Variants of a minibinder against Mycobacterium bovis Culp2

The target is Culp2, a probable carboxylesterase from Mycobacterium bovis. Its site spans helices and loops rich in aromatic and aliphatic side chains, with a few charged groups. All structures and outcomes described here are computed predictions, and none is an experimental measurement.

Target sequence, which may be one domain of the protein: GYPGAVAPATAACPDAEVVFARGRFEPPGIGTVGNAFVSALRSKVNKNVGVYAVKYPADNQIDVGANDMSAHIQSMANSCPNTRLVPGGYSLGAAVTDVVLAVPTQMWGFTNPLPPGSDEHIAAVALFGNGSQWVGPITNFSPAYNDRTIELCHGDDPVCHPADPNTWEANWPQHLAGAYVSSGMVNQAADFVAGKLQ

Starting binder, 92 residues: NKKKKKEIEKIAKKIAKKFKKLQKEALEAGNLKKAVHITFVAFLMINNLLVDVVDPDSKSKEAKKVAKAVGKIRKKVKKAYLELYKELKRRQ

Computed backbone of the complex, before any changes:
Amino acid sequence: GYPGAVAPATAACPDAEVVFARGRFEPPGIGTVGNAFVSALRSKVNKNVGVYAVKYPADNQIDVGANDMSAHIQSMANSCPNTRLVPGGYSLGAAVTDVVLAVPTQMWGFTNPLPPGSDEHIAAVALFGNGSQWVGPITNFSPAYNDRTIELCHGDDPVCHPADPNTWEANWPQHLAGAYVSSGMVNQAADFVAGKLQ
Amino acid sequence: NKKKKKEIEKIAKKIAKKFKKLQKEALEAGNLKKAVHITFVAFLMINNLLVDVVDPDSKSKEAKKVAKAVGKIRKKVKKAYLELYKELKRRQ
């Protein structure tokens, strides 16, 4: 590692770190999907996996979340250059992650884009209930993540599955955090990411 | 409530107006890539506002009217994105 790093050699730099944005209105932390994902990932790897909870109100302010996620990734790339980062998000948090990984310049209140080369620190990306699937995957703009991104859309989840808006109410339960956990999709994402951390 | 749903529609319309201005400015500057990104972020913002309206507790006629109005805006932004992205890929 970097010999001039400020932090001591103890547990200051984990082997990997999940940087997760929770869904709308979930309390501060990484939310239901995030917690299940980290728990599953930790059970599948023999590595120290840290966790960073993206700090934002978890309302419509995806730009606040994107600035926080981006700032943290940059801080980790600087202080812990060997830590393998795993950005991700559920629902609104997936949109936060979309902005960070796909948008290279300031716009819309997103003032802190990732610098070029940041992809070297990102080992995997995990997105649940991601609304950008209506317009295509984030890899449309960020091909560096093509081989390391898992995007999961549960059943007829109307947030991520293109459908008639008139069916949103009936299909809404398929978007809920519990549905992603009970369906096995969180385990599926953890398997994928564990493979990328090997 | 009723005021909350009408406020969501107003926010969606403001985003759409700002999107059109920013997209036009980027295209007039010859920056197709920026126009594509502006439109992508606008779509994310509008799509997430629609989530707020479709909340299971909001089954009122007002919620359905707002969802339809926001949905039309989302459809226009999606169309704009796909057209711009297709052109970006053609130039690459």
């Amino acid at each position: 590692g970097y010999p001039g790093a400020v932090a001591p050699a103890t547990a200051a730099c984990p082997d990997a770190e999940v940087v997760f944005a929770r869904g709308r209105f979930e309390p501060p932390g990484i939310g239901t999907v995030g917690n299940a994902f980290v728990s599953a990932l930790r059970s599948k790897v023999n590595k120290n996996v840290g966790v960073y909870a993206v700090k934002y109100p978890a309302d419509n302010q995806i730009d606040v979340g994107a600035n926080d996620m981006s700032a943290h990734i940059q801080s980790m790339a600087n202080s812990c250059p060997n830590t393998r980062l795993v950005p991700g998000g559920y629902s609104l948090g997936a949109a936060v992650t979309d902005v960070v990984l796909a948008v290279p310049t300031q716009m819309w209140g997103f003032t802190n884009p990732l610098p070029p080369g940041s992809d070297e620190h990102i080992a995997a990306v995990a997105l649940f209930g991601n609304g950008s699937q209506w317009v295509g995957p984030i890899t449309n703009f960020s091909p560096a993540y093509n081989d390391r991104t898992i995007e999961l859309c549960h059943g007829d989840d109307p947030v991520c599955h293109p459908a008639d808006p008139n069916t949103w109410e009936a299909n809404w339960p398929q978007h809920l955090a519990g549905a992603y956990v009970s369906s096995g999709m969180v385990n599926q994402a953890a398997d994928f990411v564990a493979g990328k951390l090997q | 409530n009723k005021k909350k749903k009408k406020e969501i529609e107003k926010i969606a319309k403001k985003i759409a107006k700002k999107f059109k201005k920013l997209q036009k400015e980027a295209l007039e500057a010859g920056n197709l890539k920026k126009a594509v990104h502006i439109t992508f972020v606008a779509f994310l913002m509008i799509n997430n506002l629609l989530v707020d309206v479709v909340d299971p507790d909001s089954k009122s006629k007002e919620a359905k009217k707002v969802a339809k109005a926001v949905g039309k805006i989302r459809k226009k932004v999606k169309k704009a994105y796909l057209e711009l992205y297709k052109e970006l890929k053609r130039r690459q």

Binder helix 1 rests against target Trp108, helix 2 runs across the site, and helix 3 meets target Trp134, Val135 and Phe141. Each trial mutates the reference, the best design so far, and is compared with it. Residues belong to the binder unless marked as the target's.

Trial 1. Our model suggests that glutamine in place of Phe19, with glutamate in place of Asp55, enhances recognition of the target. Gln19, in helix 1, lies against target Trp108 as the phenylalanine does. In the loop after helix 2, Asp55 has no steady partner, whereas the longer Glu55 forms a salt bridge with target Arg24 and reaches target Phe25 and Trp172. Neither mutation can be credited alone, and both enter the reference.

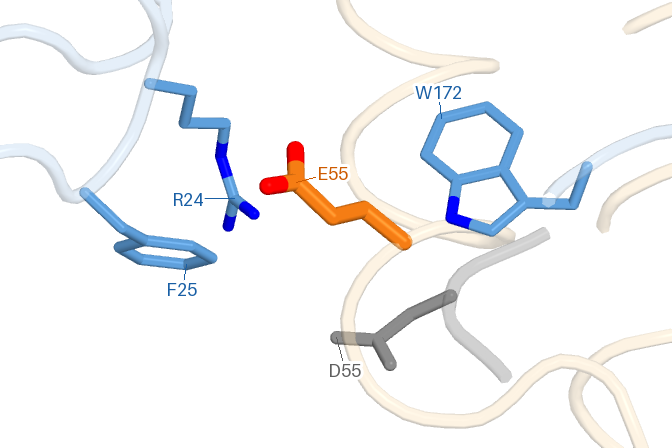
Glutamate (orange) in place of Asp55 (gray), with target Arg24, Phe25 and Trp172 (blue). Each close-up shows one of several predicted models, with close polar atoms joined by dashes; some don't hold up in repeat predictions, and the text doesn't count them.

Trial 2. The takeaway for valine in place of Ile15 is that predicted binding holds steady. Both branched side chains contact target Trp108 from helix 1, so the extra carbon of isoleucine appears dispensable. The reference keeps Ile15.

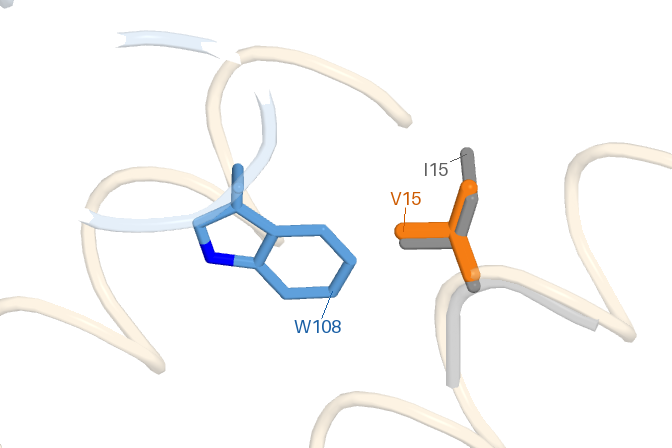
Valine in place of Ile15, with target Trp108.

Trial 3. Introducing valine in place of Ile38 and aspartate in place of Glu55 gives no clear shift in computed binding. Val38, in helix 2, preserves the contacts with target Met107 and Trp108, including a backbone hydrogen bond to the latter. Asp55 only grazes target Trp172, and both it and Asp52 lack the earlier salt bridges to target Arg24. Those bridges seem inessential, unless the valine compensates. Neither mutation is kept.

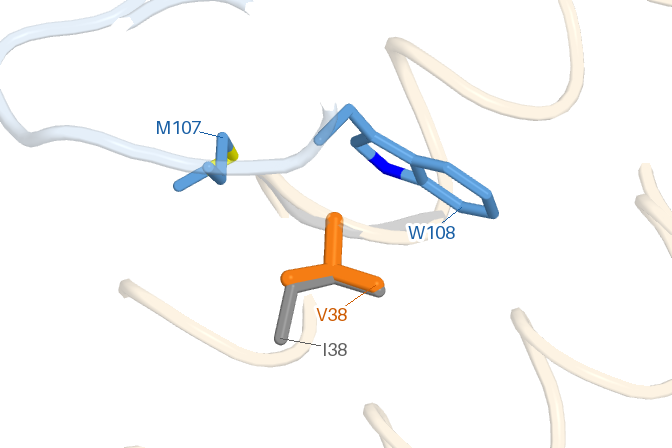
Valine in place of Ile38, with target Met107 and Trp108.

Trial 4. The sequence containing threonine in place of His37 and glutamate in place of Gly71 is predicted to bind about as tightly as the reference. In helix 2, Thr37 retains target Met107 but exchanges target Pro104 and Phe141 for target Val103. In helix 3, Glu71 reaches target Pro165, where glycine has no steady contact. Gains and losses may cancel, and the reference stands.

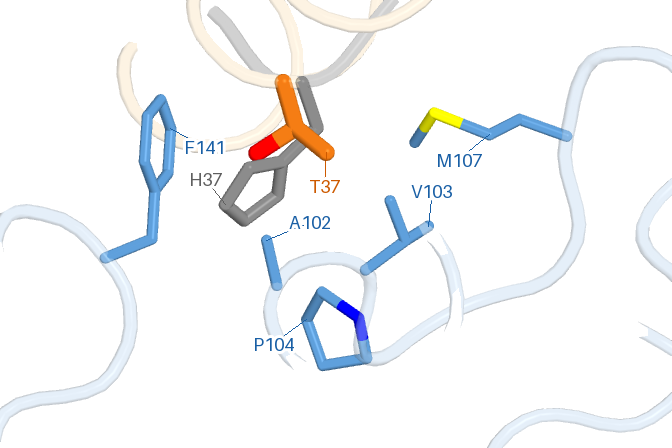
Threonine in place of His37, with target Ala102, Val103, Pro104, Met107 and Phe141.

Trial 5. Our model suggests that arginine in place of His37, with glutamine in place of Tyr85, has little effect on recognition. Arg37 keeps the histidine's packing partners and hydrogen-bonds to the backbone of target Ala102 and Phe141. Gln85, in helix 3, largely gives up the tyrosine's contact with target Asn140 and Phe141, possibly offsetting those bonds. Neither mutation is retained.

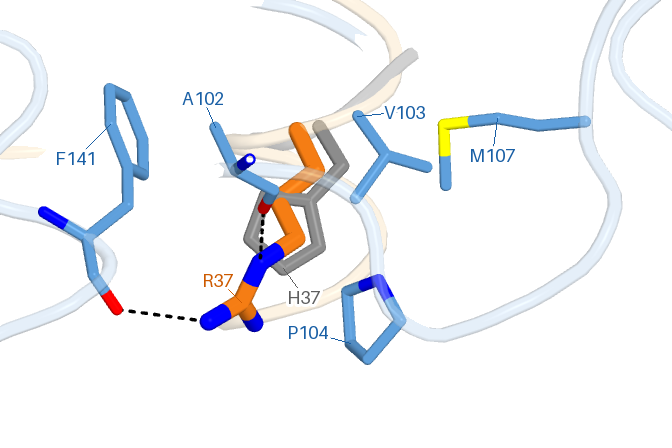
Arginine in place of His37, with target Ala102, Val103, Pro104, Met107 and Phe141.

Trial 6. For tyrosine in place of Phe40 and asparagine in place of Lys59, the takeaway is that modelled binding stays level. The ring at position 40, in helix 2, remains against target Ser132, Val135 and Phe141, trading target Asp98 for target Ala102. In the loop, the shorter Asn59 scarcely reaches target Glu169, the lysine's partner. The reference is unchanged.

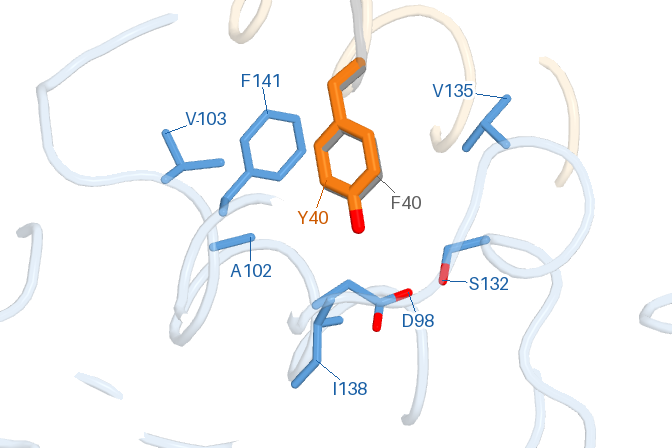
Tyrosine in place of Phe40, with target residues including Asp98, Ala102, Ser132, Val135 and Phe141.

Trial 7. Introducing phenylalanine in place of Tyr81 gives an improvement in predicted binding. Both rings extend from helix 3 onto target Val135 and Phe141, and some contacts elsewhere are lost, so the contacts alone do not explain the gain. One inference is that this nonpolar patch prefers a ring without a hydroxyl, which is costly to remove from water. Phe81 enters the reference.

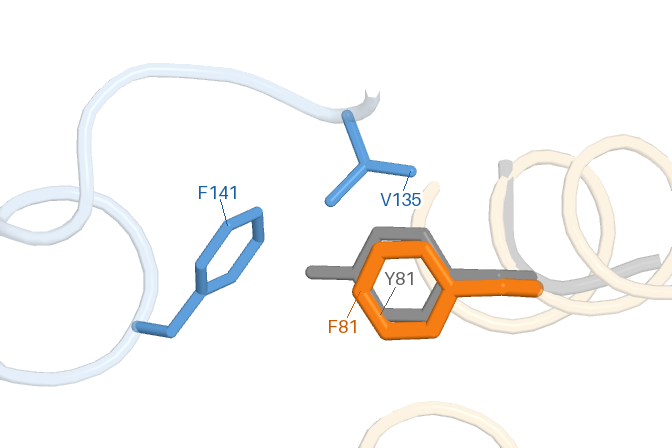
Phenylalanine in place of Tyr81, with target Val135 and Phe141.

Trial 8. The sequence containing tryptophan in place of Phe81 is predicted to bind more loosely. The indole still meets target Val135 and Phe141, but neighboring Leu82 loses target Val135, and His37 loses its hydrogen bond to the backbone of target Ala102. The larger ring may disturb its neighbors, or its polar NH may suit the patch poorly, like the tyrosine hydroxyl. Phe81 stays.

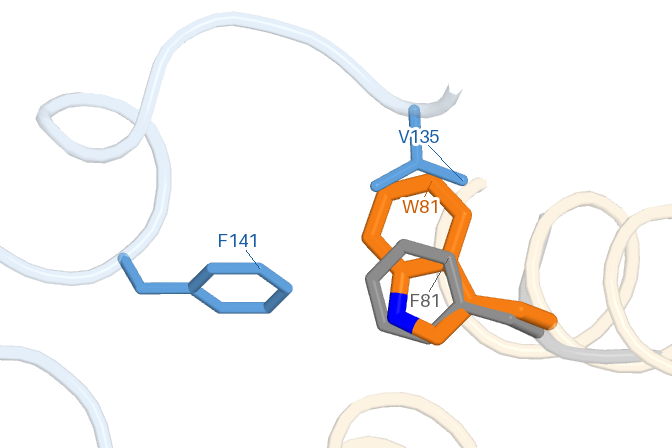
Tryptophan in place of Phe81, with target Val135 and Phe141.

Trial 9. Our model suggests that valine in place of Ile15, with glutamate in place of Tyr85, leaves recognition much the same. Val15 again maintains contact with target Trp108. Tyr85 rests on target Phe141 and hydrogen-bonds to the backbone of target Asn140, whereas Glu85 merely brushes target Val135 and Asn140. A new hydrogen bond from Asp52 to target Asn60 may compensate. The reference stands.

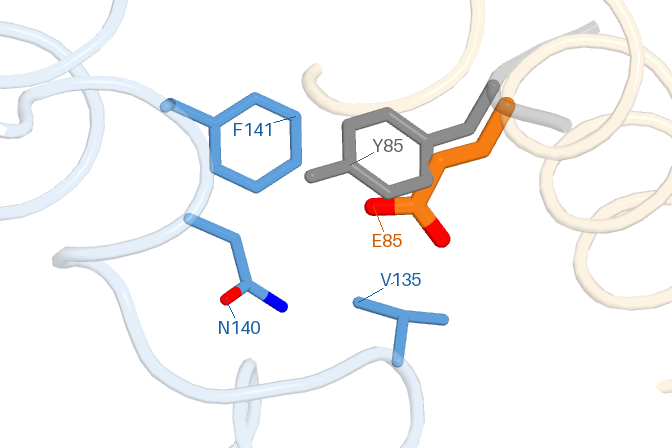
Glutamate in place of Tyr85, with target Val135, Asn140 and Phe141.

Trial 10. The takeaway for leucine in place of Met45 and lysine in place of Leu82 is that computed binding holds steady. Leu45, in helix 2, contacts target Ile62 and Trp108 as methionine does, consistent with their similar size and nonpolar character. Lys82, in helix 3, loses the leucine's contact with target Val135 and only skims target Trp134. Neither is carried forward.

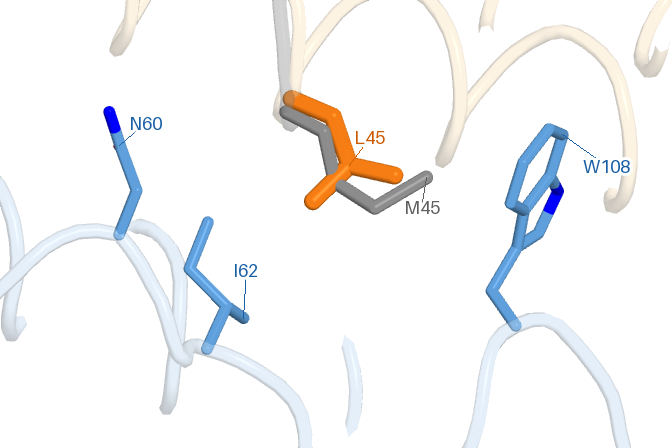
Leucine in place of Met45, with target Asn60, Ile62 and Trp108.

Trial 11. Introducing histidine in place of Asn47 and lysine in place of Asp52, both in helix 2, gives an improvement in modelled binding. Asn47 hardly reaches target Gly131 and Val159. His47 fits against both, adds target Trp134 and Trp168, and hydrogen-bonds to the backbone of target Val159. Lys52 stays against target Arg24 but forms its salt bridge with target Asp59 instead. The ring plausibly fills underused space, although its effect cannot be separated from the charge reversal. Both mutations enter the reference.

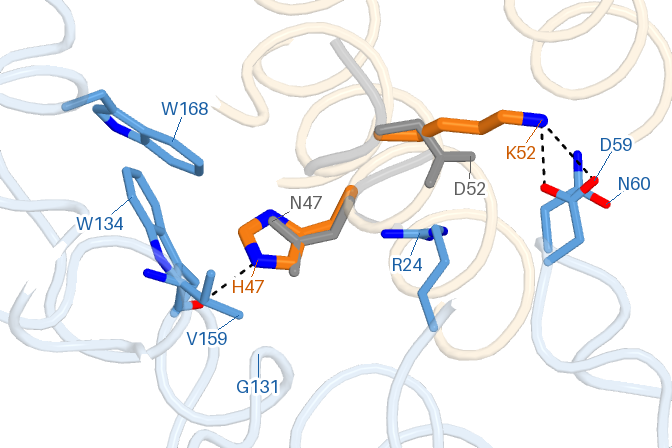
Histidine in place of Asn47 and lysine in place of Asp52, with target Arg24, Asp59, Asn60, Gly131, Trp134, Val159 and Trp168.

Trial 12. The sequence containing leucine in place of Asn48 and isoleucine in place of Glu55 is expected to bind with similar tightness. Leu48, in helix 2, keeps the backbone hydrogen bond to target Arg24 but loses target Ile62 and Leu92. Ile55 forfeits the salt bridge to target Arg24 and lies against target Trp168 as well as Trp172. Leu44 and Met45 now meet target Ile62, perhaps balancing the losses. The reference is unchanged.

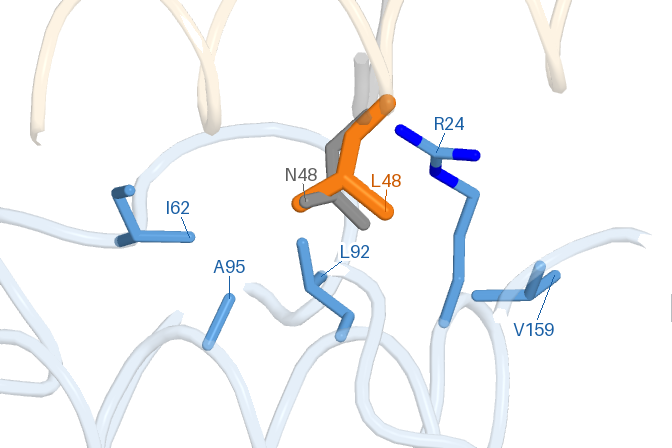
Leucine in place of Asn48, with target Arg24, Ile62, Leu92, Ala95 and Val159.

Trial 13. Our model suggests that glutamate in place of Lys52, with glutamine in place of Glu55, does not appreciably affect recognition. Position 52 switches its salt bridge from target Asp59 to target Arg24, while neutral Gln55 holds that arginine by a hydrogen bond instead of a salt bridge. With both charges nearby, the target seems able to partner either at position 52. Neither mutation is kept.

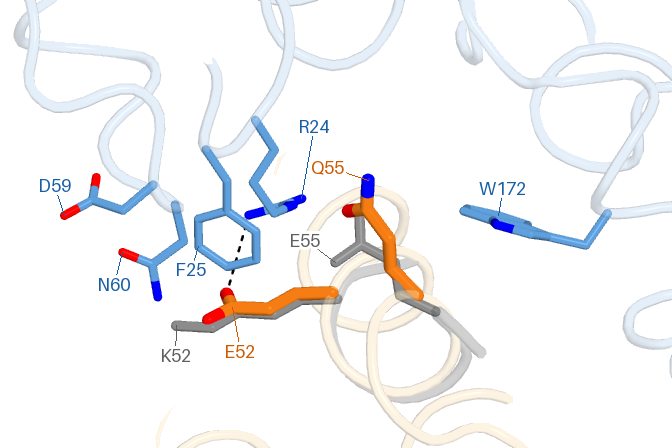
Glutamate in place of Lys52 and glutamine in place of Glu55, with target Arg24, Phe25, Asp59, Asn60 and Trp172.

Trial 14. For valine in place of Gln19 and histidine in place of Lys59, predicted binding holds steady. Val19 still touches target Trp108, suggesting that the amide is not required. His59 keeps the contact with target Glu169 and adds a hydrogen bond to it, as does Ser58, without evident net benefit. The reference stands.

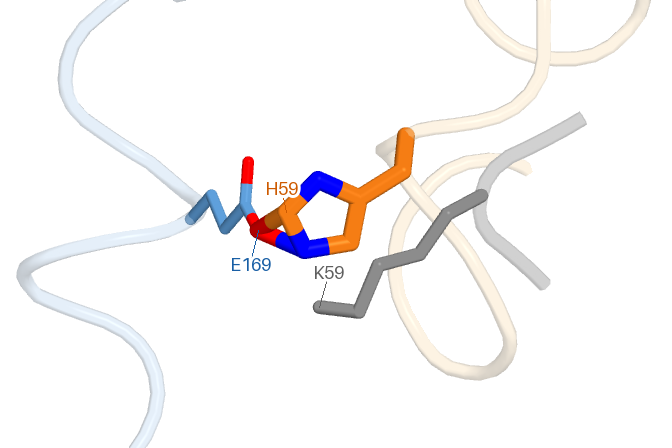
Histidine in place of Lys59, with target Glu169.

Trial 15. Introducing serine in place of both Gln19 and Ile38 gives no clear shift in computed binding. Ser19 remains against target Trp108. Ser38 loses the packing against target Met107 and Trp108 but keeps the backbone hydrogen bond, which needs no particular side chain. Val41 now meets target Met107 and may partly compensate. Neither serine is retained.

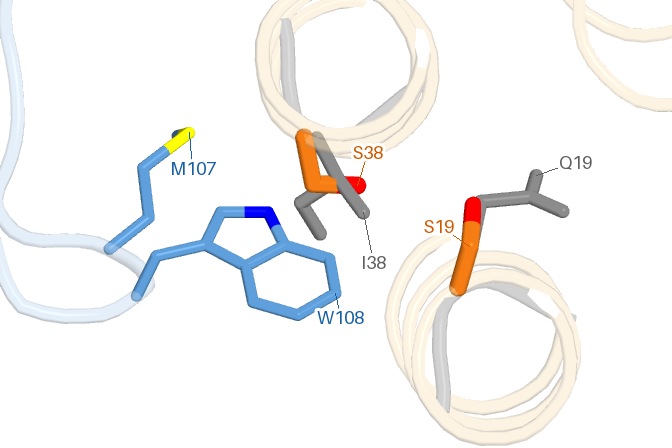
Serine in place of both Ile38 and Gln19, with target Met107 and Trp108.

The best design is the reference established in trial 11, carrying Gln19, His47, Lys52, Glu55 and Phe81. It is predicted to bind far better than the start, and its interface is modelled with confidence.

Final binder: NKKKKKEIEKIAKKIAKKQKKLQKEALEAGNLKKAVHITFVAFLMIHNLLVKVVEPDSKSKEAKKVAKAVGKIRKKVKKAFLELYKELKRRQ

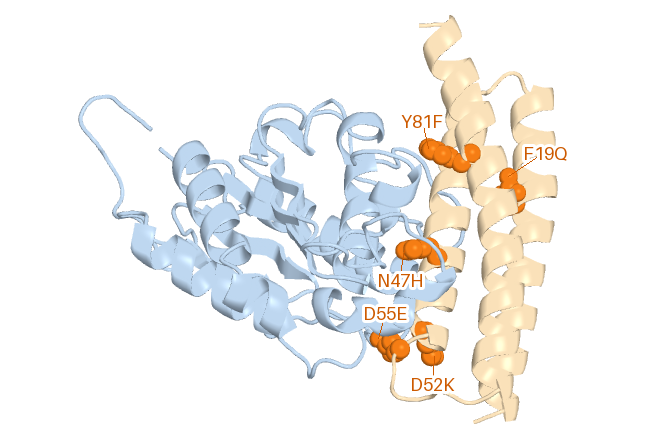
The final complex, with the target pale blue, the binder pale orange and side chains that differ from the start as orange spheres.

The predictions favor a largely nonpolar face centered on helix 2. Ile38, Val41, Ala42 and Met45 join helix 1 around target Trp108, while Phe40, Phe43 and Phe81 cover the patch formed by target Trp134, Val135 and Phe141. The clearest preference is for phenylalanine at position 81, where tyrosine and tryptophan are best avoided. Histidine at 47, contacting target Trp134 and Trp168, is favored jointly with lysine at 52 near target Asp59.

Glutamine at 19 and glutamate at 55 are likewise favored as a pair over phenylalanine and aspartate, although neither appears uniquely required. Alongside other mutations, position 19 accepts valine or serine, position 52 accepts glutamate, and position 55 accepts aspartate, glutamine or isoleucine. The substitutions tried at positions 15, 37, 38, 40, 45, 48, 59, 71, 82 and 85, mostly in pairs, leave predicted binding about level, so an added contact should not by itself be taken as a gain.